Designing a minibinder against aldoketomutase

The target is aldoketomutase: MAKAIHTMIRVLDEGKSVSFYDQAFGLKIAERIDFESFTLVYLRNDEADFEVELTINKGRTEPYDLGDGYGHLAFVVDELDAEHARFTGLGFKVGKLVDFKNGDVQVARFFFVEDPDGYKIEVIQHGGRYV

The starting binder is: QHFSERDKRRLAANLVAVLSNAAENRKEQGLEELSEEEERKLARLLFKYRVRQLERRSRRRGNGKRFTEEEAEEIFEAAMKYFLKRLRQ

Predicted starting complex, target first:
């Protein structure tokens, strides 16, 4: 039996990332562990036990190369259009609202937002298999 | 079951801080300033989101605290009055 407990991303600025995930998704610091050469910050909200793990390498100033094989983290939200407007008003980099269909069947409604380091995050309308 | 006066002050302060940061971010990006009417519409979205967060957290803790409509409106208008006054400077 296995349980997914977090995903990790490397970020340049702890404060910017903590602020972004708080404002965007209500994630709060659940644990912070400070090592000599790096810091780990675990972010969670009350909706799930799953966490975002931030790794901050001390002394690094150059942006990370995200590559072409990385996917994205996804969050479900109750009111997608309101969230899109809210993210836009917060000044985040948001993509357009997308109606994703297979033939005549709607599969999902979503948009992407970028975090401070350029990681794209999918924001999906709650419903169907996305719960 | 009601939120404390401290909770109410924190909610108002949070709204002001988020609105101010968003306005600064728009300016830094070279985007047009929002009108006072547009700022108020944005503030309603931000406020609704934050109130839902607080009430959901209270329910998960077993308390079920809620803001009355009157309390919420008072908090919102106080925060907006303060924020809009700063914008006119």
């Amino acid at each position: 039996m296995a349980k997914a407990i977090h995903t990790m991303i490397r970020v340049l600025d702890e404060g910017k990332s903590v602020s972004f995930y708080d404002q965007a998704f209500g994630l709060k610091i659940a644990e912070r562990i400070d090592f000599e050469s790096f810091t780990l910050v675990y972010l969670r909200n009350d909706e799930a036990d799953f966490e975002v793990e931030l790794t901050i390498n001390k002394g690094r100033t150059e942006p990370y190369d995200l590559g072409d094989g990385y996917g994205h983290l996804a969050f479900v939200v109750d009111e997608l259009d309101a969230e899109h407007a809210r993210f836009t008003g917060l000044g985040f980099k948001v993509g357009k609202l997308v109606d994703f269909k297979n033939g005549d069947v709607q599969v999902a409604r979503f948009f992407f937002v970028e975090d401070p380091d350029g990681y794209k995050i999918e924001v999906i309308q709650h419903g169907g298999r996305y719960v | 079951q009601h939120f404390s006066e401290r909770d109410k002050r924190r909610l108002a302060a949070n709204l002001v801080a988020v609105l101010s940061n968003a306005a600064e971010n728009r300016k830094e990006q070279g985007l047009e300033e929002l009108s006072e009417e547009e700022e108020r519409k944005l503030a309603r979205l931000l406020f609704k989101y934050r109130v839902r967060q607080l009430e959901r957290r209270s329910r998960r803790r077993g308390n079920g605290k809620r803001f009355t409509e009157e309390e919420a409106e008072e908090i919102f208008e106080a925060a907006m009055k303060y924020f809009l006054k700063r914008l006119r400077q």

Every structure and outcome here comes from computation, and none from a measurement of binding.

1. Is the p.Val18Trp/p.Arg26Tyr/p.Tyr49Glu variant predicted to bind more tightly than the starting binder, our initial parent sequence? No, less tightly. In the parent, Val18 on the binder's first helix grazes target Leu90, and Arg26 hydrogen-bonds to the backbone of target Gly89. Tyr49, on the second helix, rests against target Glu83 and Arg86. The variant cannot be placed reliably on the target. A new negative charge near Glu83 could be unwelcome, but any of the three edits might be responsible.

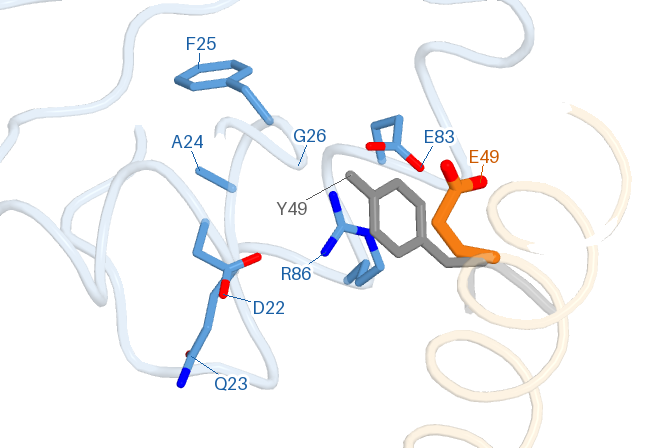
The p.Tyr49Glu edit, laid onto the parent's pose near target Glu83 and Arg86, with the old side chain gray, the new one orange and target residues blue. Here and below, any dashes link polar atoms that lie close in one sampled model; the text follows the consensus of the predictions, so the two can differ.

2. Does p.Leu46Ile/p.Lys48Ile/p.Arg56Tyr favour predicted binding or disfavour it? Neither, it seems. On the binder's second helix, Ile46 keeps leucine's contact with target Arg86 but loses Leu90, and Ile48 gives up a salt bridge to target Glu79. Tyr56 trades arginine's salt bridges with target Glu47 and Asp78 for contact with Asp46 and Glu47 and a hydrogen bond to the Asp46 backbone. Perhaps the gains offset the losses. The parent stays.

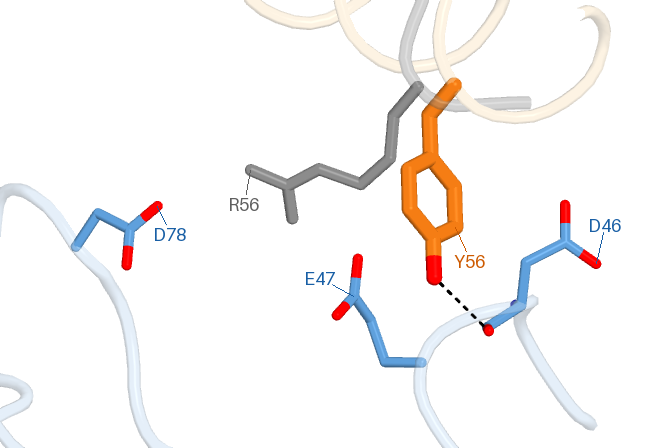
The p.Arg56Tyr edit with target Asp46, Glu47 and Asp78.

3. Can you tell me whether p.Tyr49Leu should improve or worsen binding? It is predicted to worsen it. Binder Tyr49 lies against target Glu83 and Arg86, and with leucine there the model finds no dependable arrangement. Leucine is hydrophobic, but shorter and not flat, so this site may need an aromatic ring. We keep tyrosine.

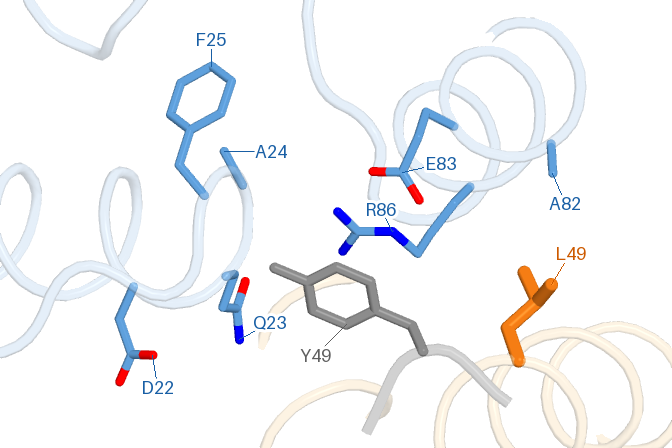
The p.Tyr49Leu edit with target Phe25, Glu83 and Arg86.

4. Is the p.Arg26Lys variant expected to bind more tightly than the parent sequence? No, less tightly. Binder Arg26 hydrogen-bonds to the backbone of Gly89, near the end of a target helix, whereas the lysine variant has no trustworthy placement. Both residues are positive, so charge alone seems insufficient. Arginine's longer reach and broad group of hydrogen-bond donors may suit the exposed carbonyls at a helix end. Arginine stays.

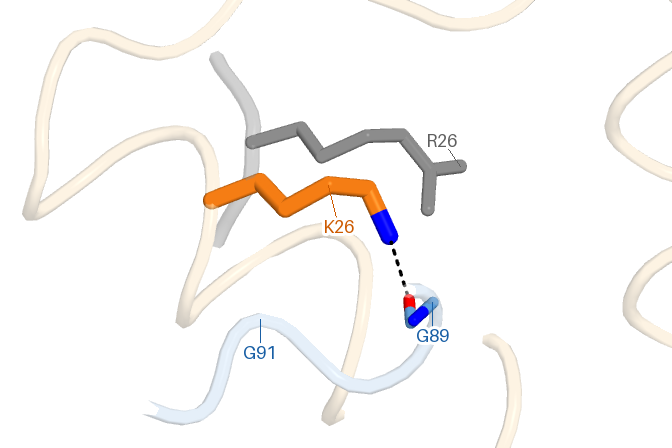
The p.Arg26Lys edit with target Gly89 and Gly91.

5. Does p.Gln29Arg favour binding in the model, or disfavour it? It favours it. Gln29, on the binder's first helix, hydrogen-bonds to the backbone of target Gly91. Arginine reaches farther along that loop, bonding to the Phe92 backbone and lying against Lys93. The added reach and contact probably explain the gain, despite the positive charge on that lysine. This variant becomes the parent sequence.

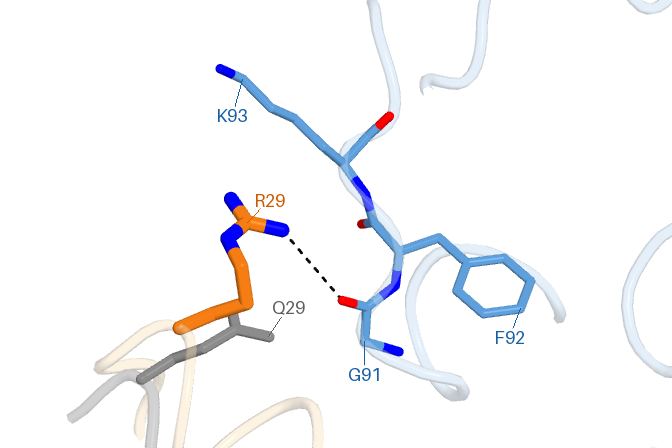
The p.Gln29Arg edit with target Gly91, Phe92 and Lys93.

6. Can you tell me whether p.Ala22Asn/p.Arg60Ile improves or worsens predicted binding? It worsens it greatly. In the parent, binder Ala22 sits against target Leu90, while binder Arg60 touches target Asp46 and pairs with Glu47. No convincing complex emerges for the variant. Asparagine may be too large and polar for a close hydrophobic contact, and isoleucine cannot form a salt bridge, but we cannot divide the blame. Both edits are dropped.

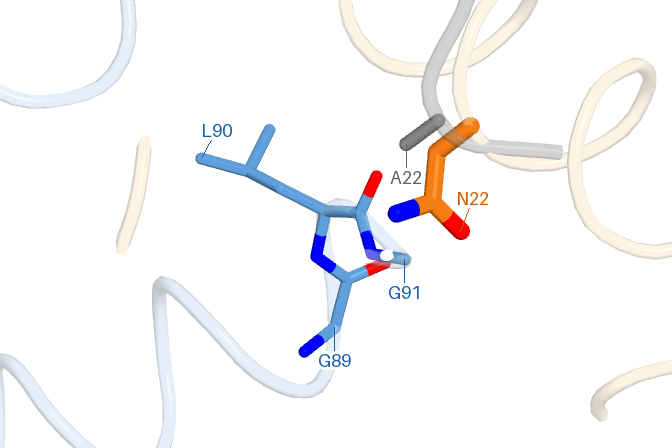
The p.Ala22Asn edit, laid onto the parent's pose near target Gly89, Leu90 and Gly91.

7. Is the p.Arg26Tyr/p.Arg29Trp/p.Leu45Glu variant predicted to hold the target more tightly than the parent sequence does? No, far less tightly. It replaces both binder arginines that hydrogen-bond to the target backbone, at Gly89 and Phe92, with bulky rings. It also puts a charge where binder Leu45 meets target Ala85. Each change is a plausible liability, and with the variant's position left uncertain, none can be singled out. The parent stands.

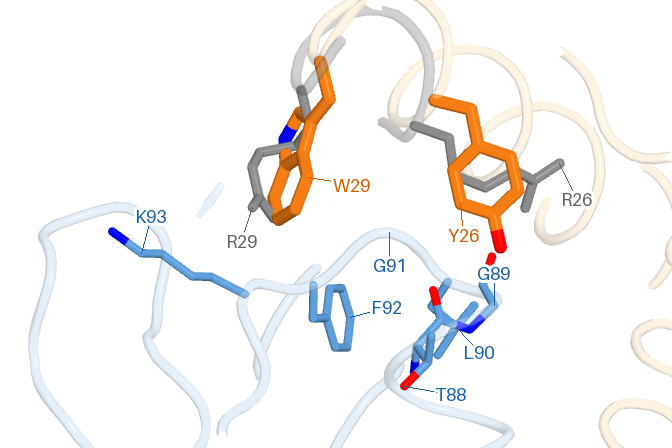
The p.Arg29Trp and p.Arg26Tyr edits, laid onto the parent's pose beside target Thr88 through Lys93.

8. Does p.Val18Asp favour or disfavour modelled binding? It favours it strongly. Binder Val18 only brushes target Gln23 and Leu90, whereas aspartate hydrogen-bonds to Gln23. Elsewhere, binder Asn21 meets Gln23, Leu45 reaches target Arg86, and Arg50 forms a salt bridge with target Asp22. A polar partner for Gln23 seems to settle the binder against this target helix. Binder Arg26 loses its bond to Gly89, so that particular bond appears dispensable. Asp18 is carried forward.

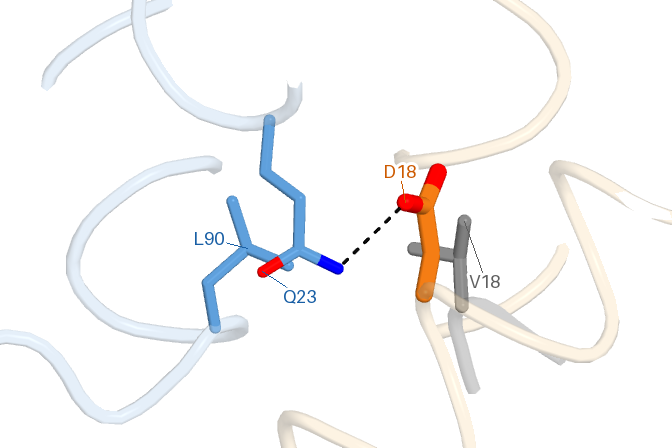
The p.Val18Asp edit with target Gln23 and Leu90.

9. Can you tell me whether p.Glu5Arg is expected to improve or worsen binding? Neither; it looks neutral. Position 5, early in the binder's first helix, makes no lasting contact with the target as either residue, which is probably why reversing its charge matters so little. We keep glutamate.

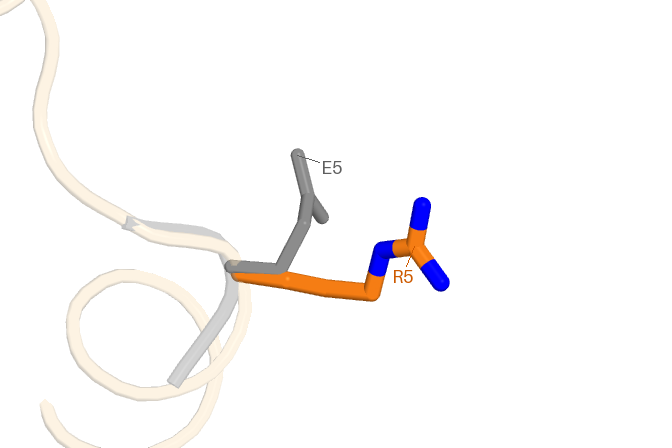
The p.Glu5Arg edit, with no target residue close enough to draw.

10. Is the p.Ala17Ser/p.Leu46Ile/p.Tyr49Phe variant computed to bind more tightly than the parent sequence? Yes, more tightly. Binder Ser17 loses alanine's faint contact with target Gln23, and Ile46 touches target Arg86 and Leu90 just as leucine does. Phe49 keeps Arg86 but exchanges Glu83 for target Phe25 and Gly26, so a ring without its hydroxyl may fit this less polar spot better.

Binder Arg26, Lys48 and Gln53 gain bonds to target Gly89, Glu79 and Gly26, respectively, while binder Asp18, Glu28 and Arg61 lose bonds to target Gln23, Lys16 and Asp46. The credit belongs to the three edits together, and all enter the parent sequence.

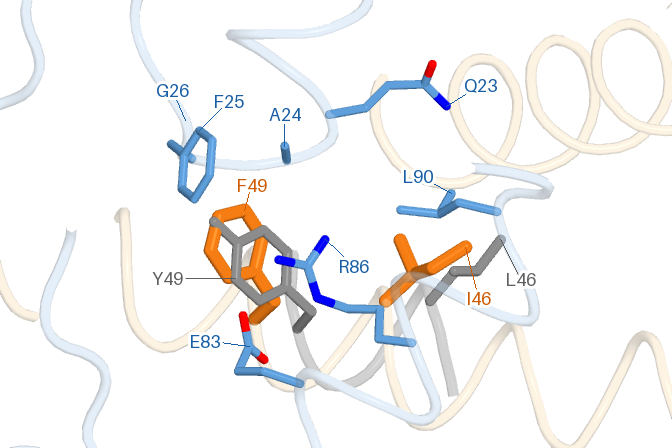
The p.Tyr49Phe and p.Leu46Ile edits with target Phe25, Gly26, Arg86 and Leu90.

11. Does p.Glu39Ala/p.Arg57Ala favour predicted binding or disfavour it? It favours it. Both edits lie on the binder's second helix. Position 39 is out of steady contact before and after, and Ala57 still touches target Asp46 but gives up arginine's salt bridge. Meanwhile, binder Leu42 reaches target Arg86, Arg52 pairs with target Asp78, and Arg26 shifts its backbone bond from Gly89 to Thr88. Alanine suits helices and may allow a better fit, though the edited residues' own contacts do not explain the gain. Both alanines are carried forward.

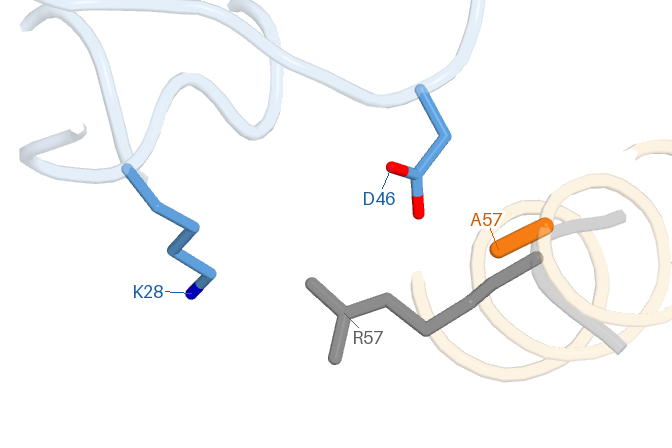
The p.Arg57Ala edit with target Lys28 and Asp46.

12. Can you tell me whether p.Ile46Met/p.Ala57Gly should improve or worsen binding? It is predicted to worsen it. Binder Met46 retains target Arg86 and Leu90 as neighbours, but Gly57 hardly reaches target Asp46. Binder Asn21 and Arg26 also lose hydrogen bonds to target Ser19 and Thr88. Methionine is more flexible than isoleucine, and glycine tends to loosen helices, so either could unsettle the fit. Neither is kept.

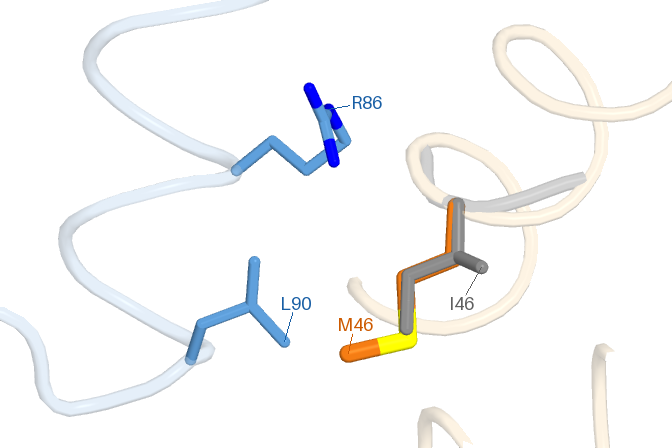
The p.Ile46Met edit with target Arg86 and Leu90.

13. Is the p.Asn25Ile/p.Glu69Pro variant expected to bind more tightly than the parent sequence? No, about as tightly. Asn25, on the binder's first helix, hydrogen-bonds to the target Leu90 backbone and touches Gly91. Isoleucine loses the bond but lies against both Gly91 and Phe92, and binder Arg26 regains its bond to Gly89, which may make for an even trade. Position 69 has no steady contact either way. The parent is unchanged.

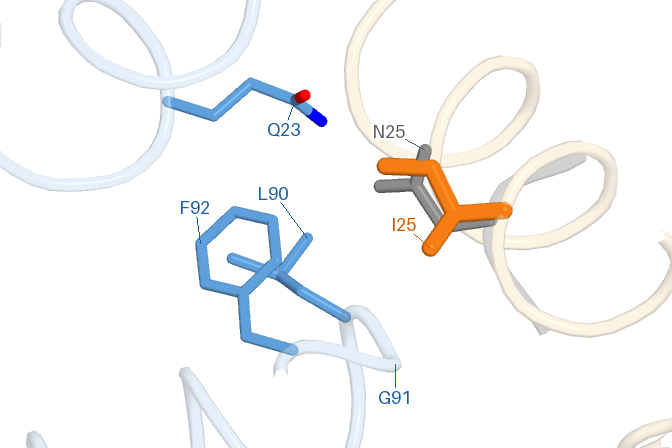
The p.Asn25Ile edit with target Leu90, Gly91 and Phe92.

14. Does p.Glu38Gln favour or disfavour binding in the model? Neither, it seems. Neither residue at this position on the binder's second helix holds on to the target, so removing the charge presumably leaves the interface undisturbed. Glutamate stays.

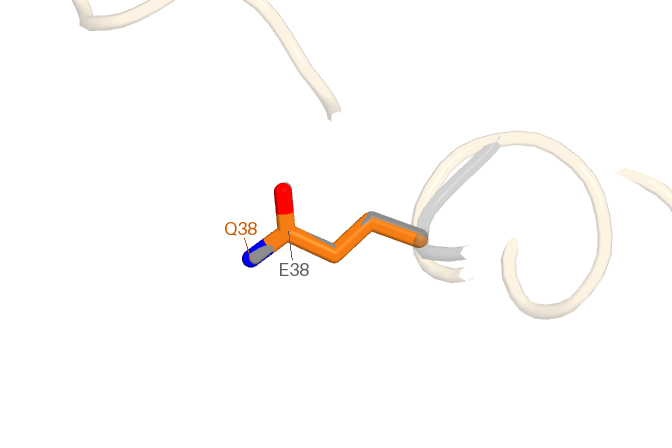
The p.Glu38Gln edit, with no target residue near enough to show.

15. Can you tell me whether p.Glu69Pro alone improves or worsens predicted binding? Neither; it appears neutral. Both residues stay clear of the target. Proline can disrupt a helix, but it seems tolerated here, at the start of the binder's third. The edit is not adopted.

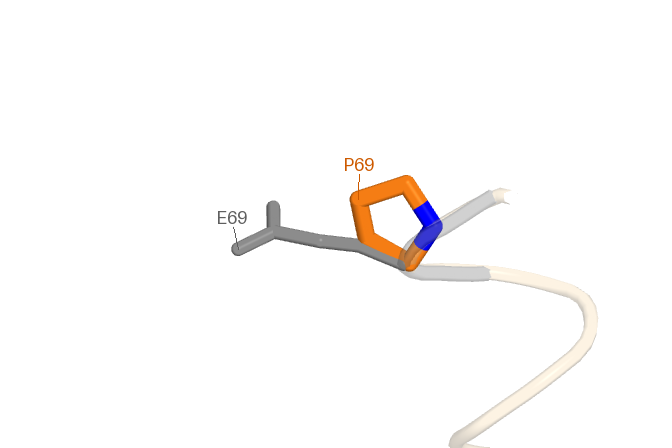
The p.Glu69Pro edit, with no target residue in drawing range.

16. Is the p.Glu28Asp/p.Arg50Tyr/p.Gln53His variant predicted to bind more tightly than the parent sequence? No, less tightly. The shorter Asp28 loses the salt bridge that binder Glu28 currently makes with target Lys16. Tyr50 merely skims target Gln23, giving up arginine's salt bridge and backbone bond to Asp22, though it also removes a positive charge near target Lys28. His53 loses glutamine's hold on target Gly26.

Binder Phe49 leaves Gly26 too, Asn21 loses its bond to target Ser19, and Asp18 touches Gln23 without its backbone hydrogen bond. These combined losses probably explain the decline, and we keep the parent.

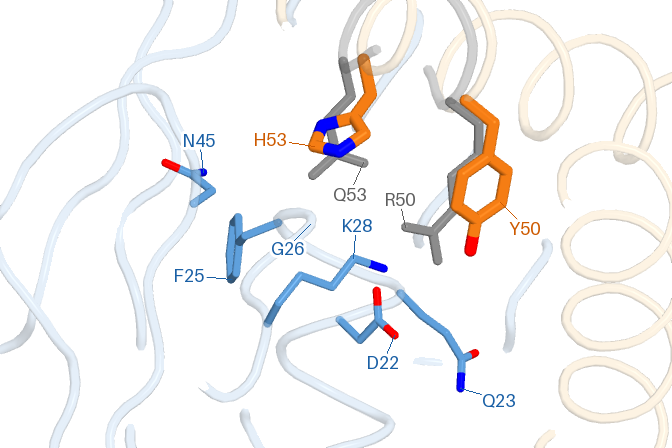
The p.Arg50Tyr and p.Gln53His edits with target Asp22, Gln23, Gly26 and Lys28.

17. Does p.Ile46Met by itself favour or disfavour modelled binding? It disfavours it. Methionine touches target Arg86 and Leu90 as isoleucine does, but binder Leu42 loses contact with Arg86. This edit is therefore enough to cause a decline without Gly57. A compact, branched side chain may support the neighbouring contacts better than a long, flexible one. Isoleucine stays.

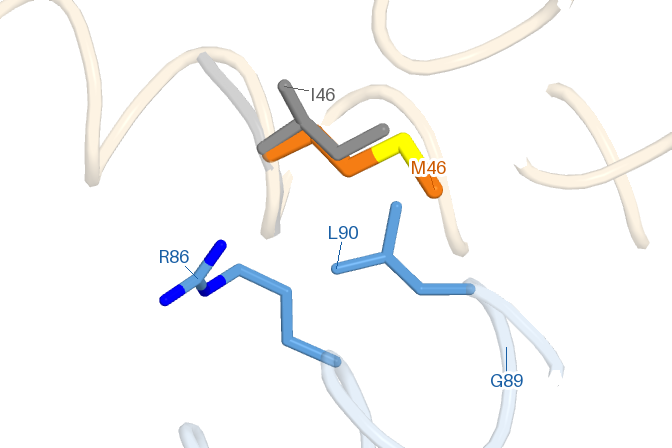
The p.Ile46Met edit with target Arg86, Gly89 and Leu90.

18. Can you tell me whether p.Gln1Pro/p.Asn25Ile is expected to improve or worsen binding? Neither; it looks neutral. The binder's first residue has no stable contact in either form. Ile25 again exchanges the bond to target Leu90 for contact with Phe92, and binder Arg26 bonds to Gly89. Binder Asp18 loses its backbone bond to target Gln23, and Arg52 its salt bridge to target Asp78. The changes seem to balance, and the parent stays.

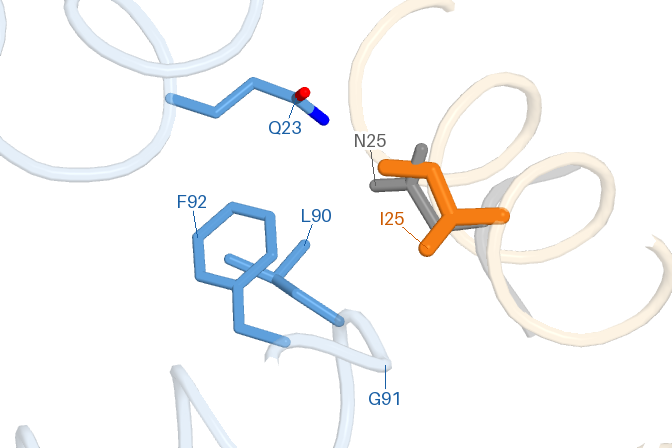
The p.Asn25Ile edit with target Gln23, Leu90, Gly91 and Phe92.

The best design overall is variant 11, which carries p.Ala17Ser/p.Val18Asp/p.Gln29Arg/p.Glu39Ala/p.Leu46Ile/p.Tyr49Phe/p.Arg57Ala. It has a confidently modelled interface and is predicted to bind far better than the starting binder.

Its sequence is: QHFSERDKRRLAANLVSDLSNAAENRKERGLEELSEEEARKLARLIFKFRVRQLERASRRRGNGKRFTEEEAEEIFEAAMKYFLKRLRQ

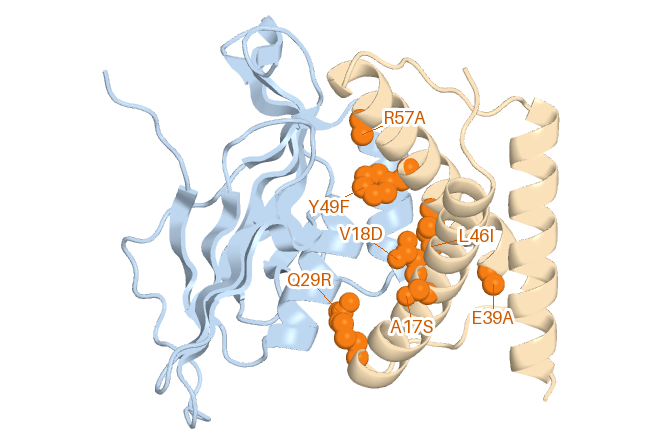
The whole final complex, with the target pale blue, the binder pale orange and side chains that differ from the start as orange spheres.

So what does this target want from a binder? The predictions favour a hydrophobic centre, with binder Ala22, Leu42, Leu45 and Ile46 against the target helix bearing Ala85, Arg86 and Leu90. Position 46 accepts leucine or isoleucine, and position 49 seems to need an aromatic ring, with phenylalanine reaching target Phe25 and Gly26.

Around that centre, they favour polar side chains of the right length: binder Asp18 beside target Gln23, and Arg26 and Arg29 reaching the target backbone between Thr88 and Phe92. Binder Glu28, Arg50 and Gln53, facing target Lys16, Asp22 and Gly26, are worth keeping as a group. Basic residues on the second helix meet the target's acidic loops, although the salt bridges from positions 48, 56 and 57 appear negotiable.

The predictions argue against lysine at binder position 26, methionine at 46 and leucine at 49. Less certainly, since those edits come in combinations, they warn against polar residues at 22 and 45, glutamate at 49, bulky rings at 26 and 29, and isoleucine at 60. Edits at positions 1, 5, 38 and 69, away from the target, offer little predicted benefit.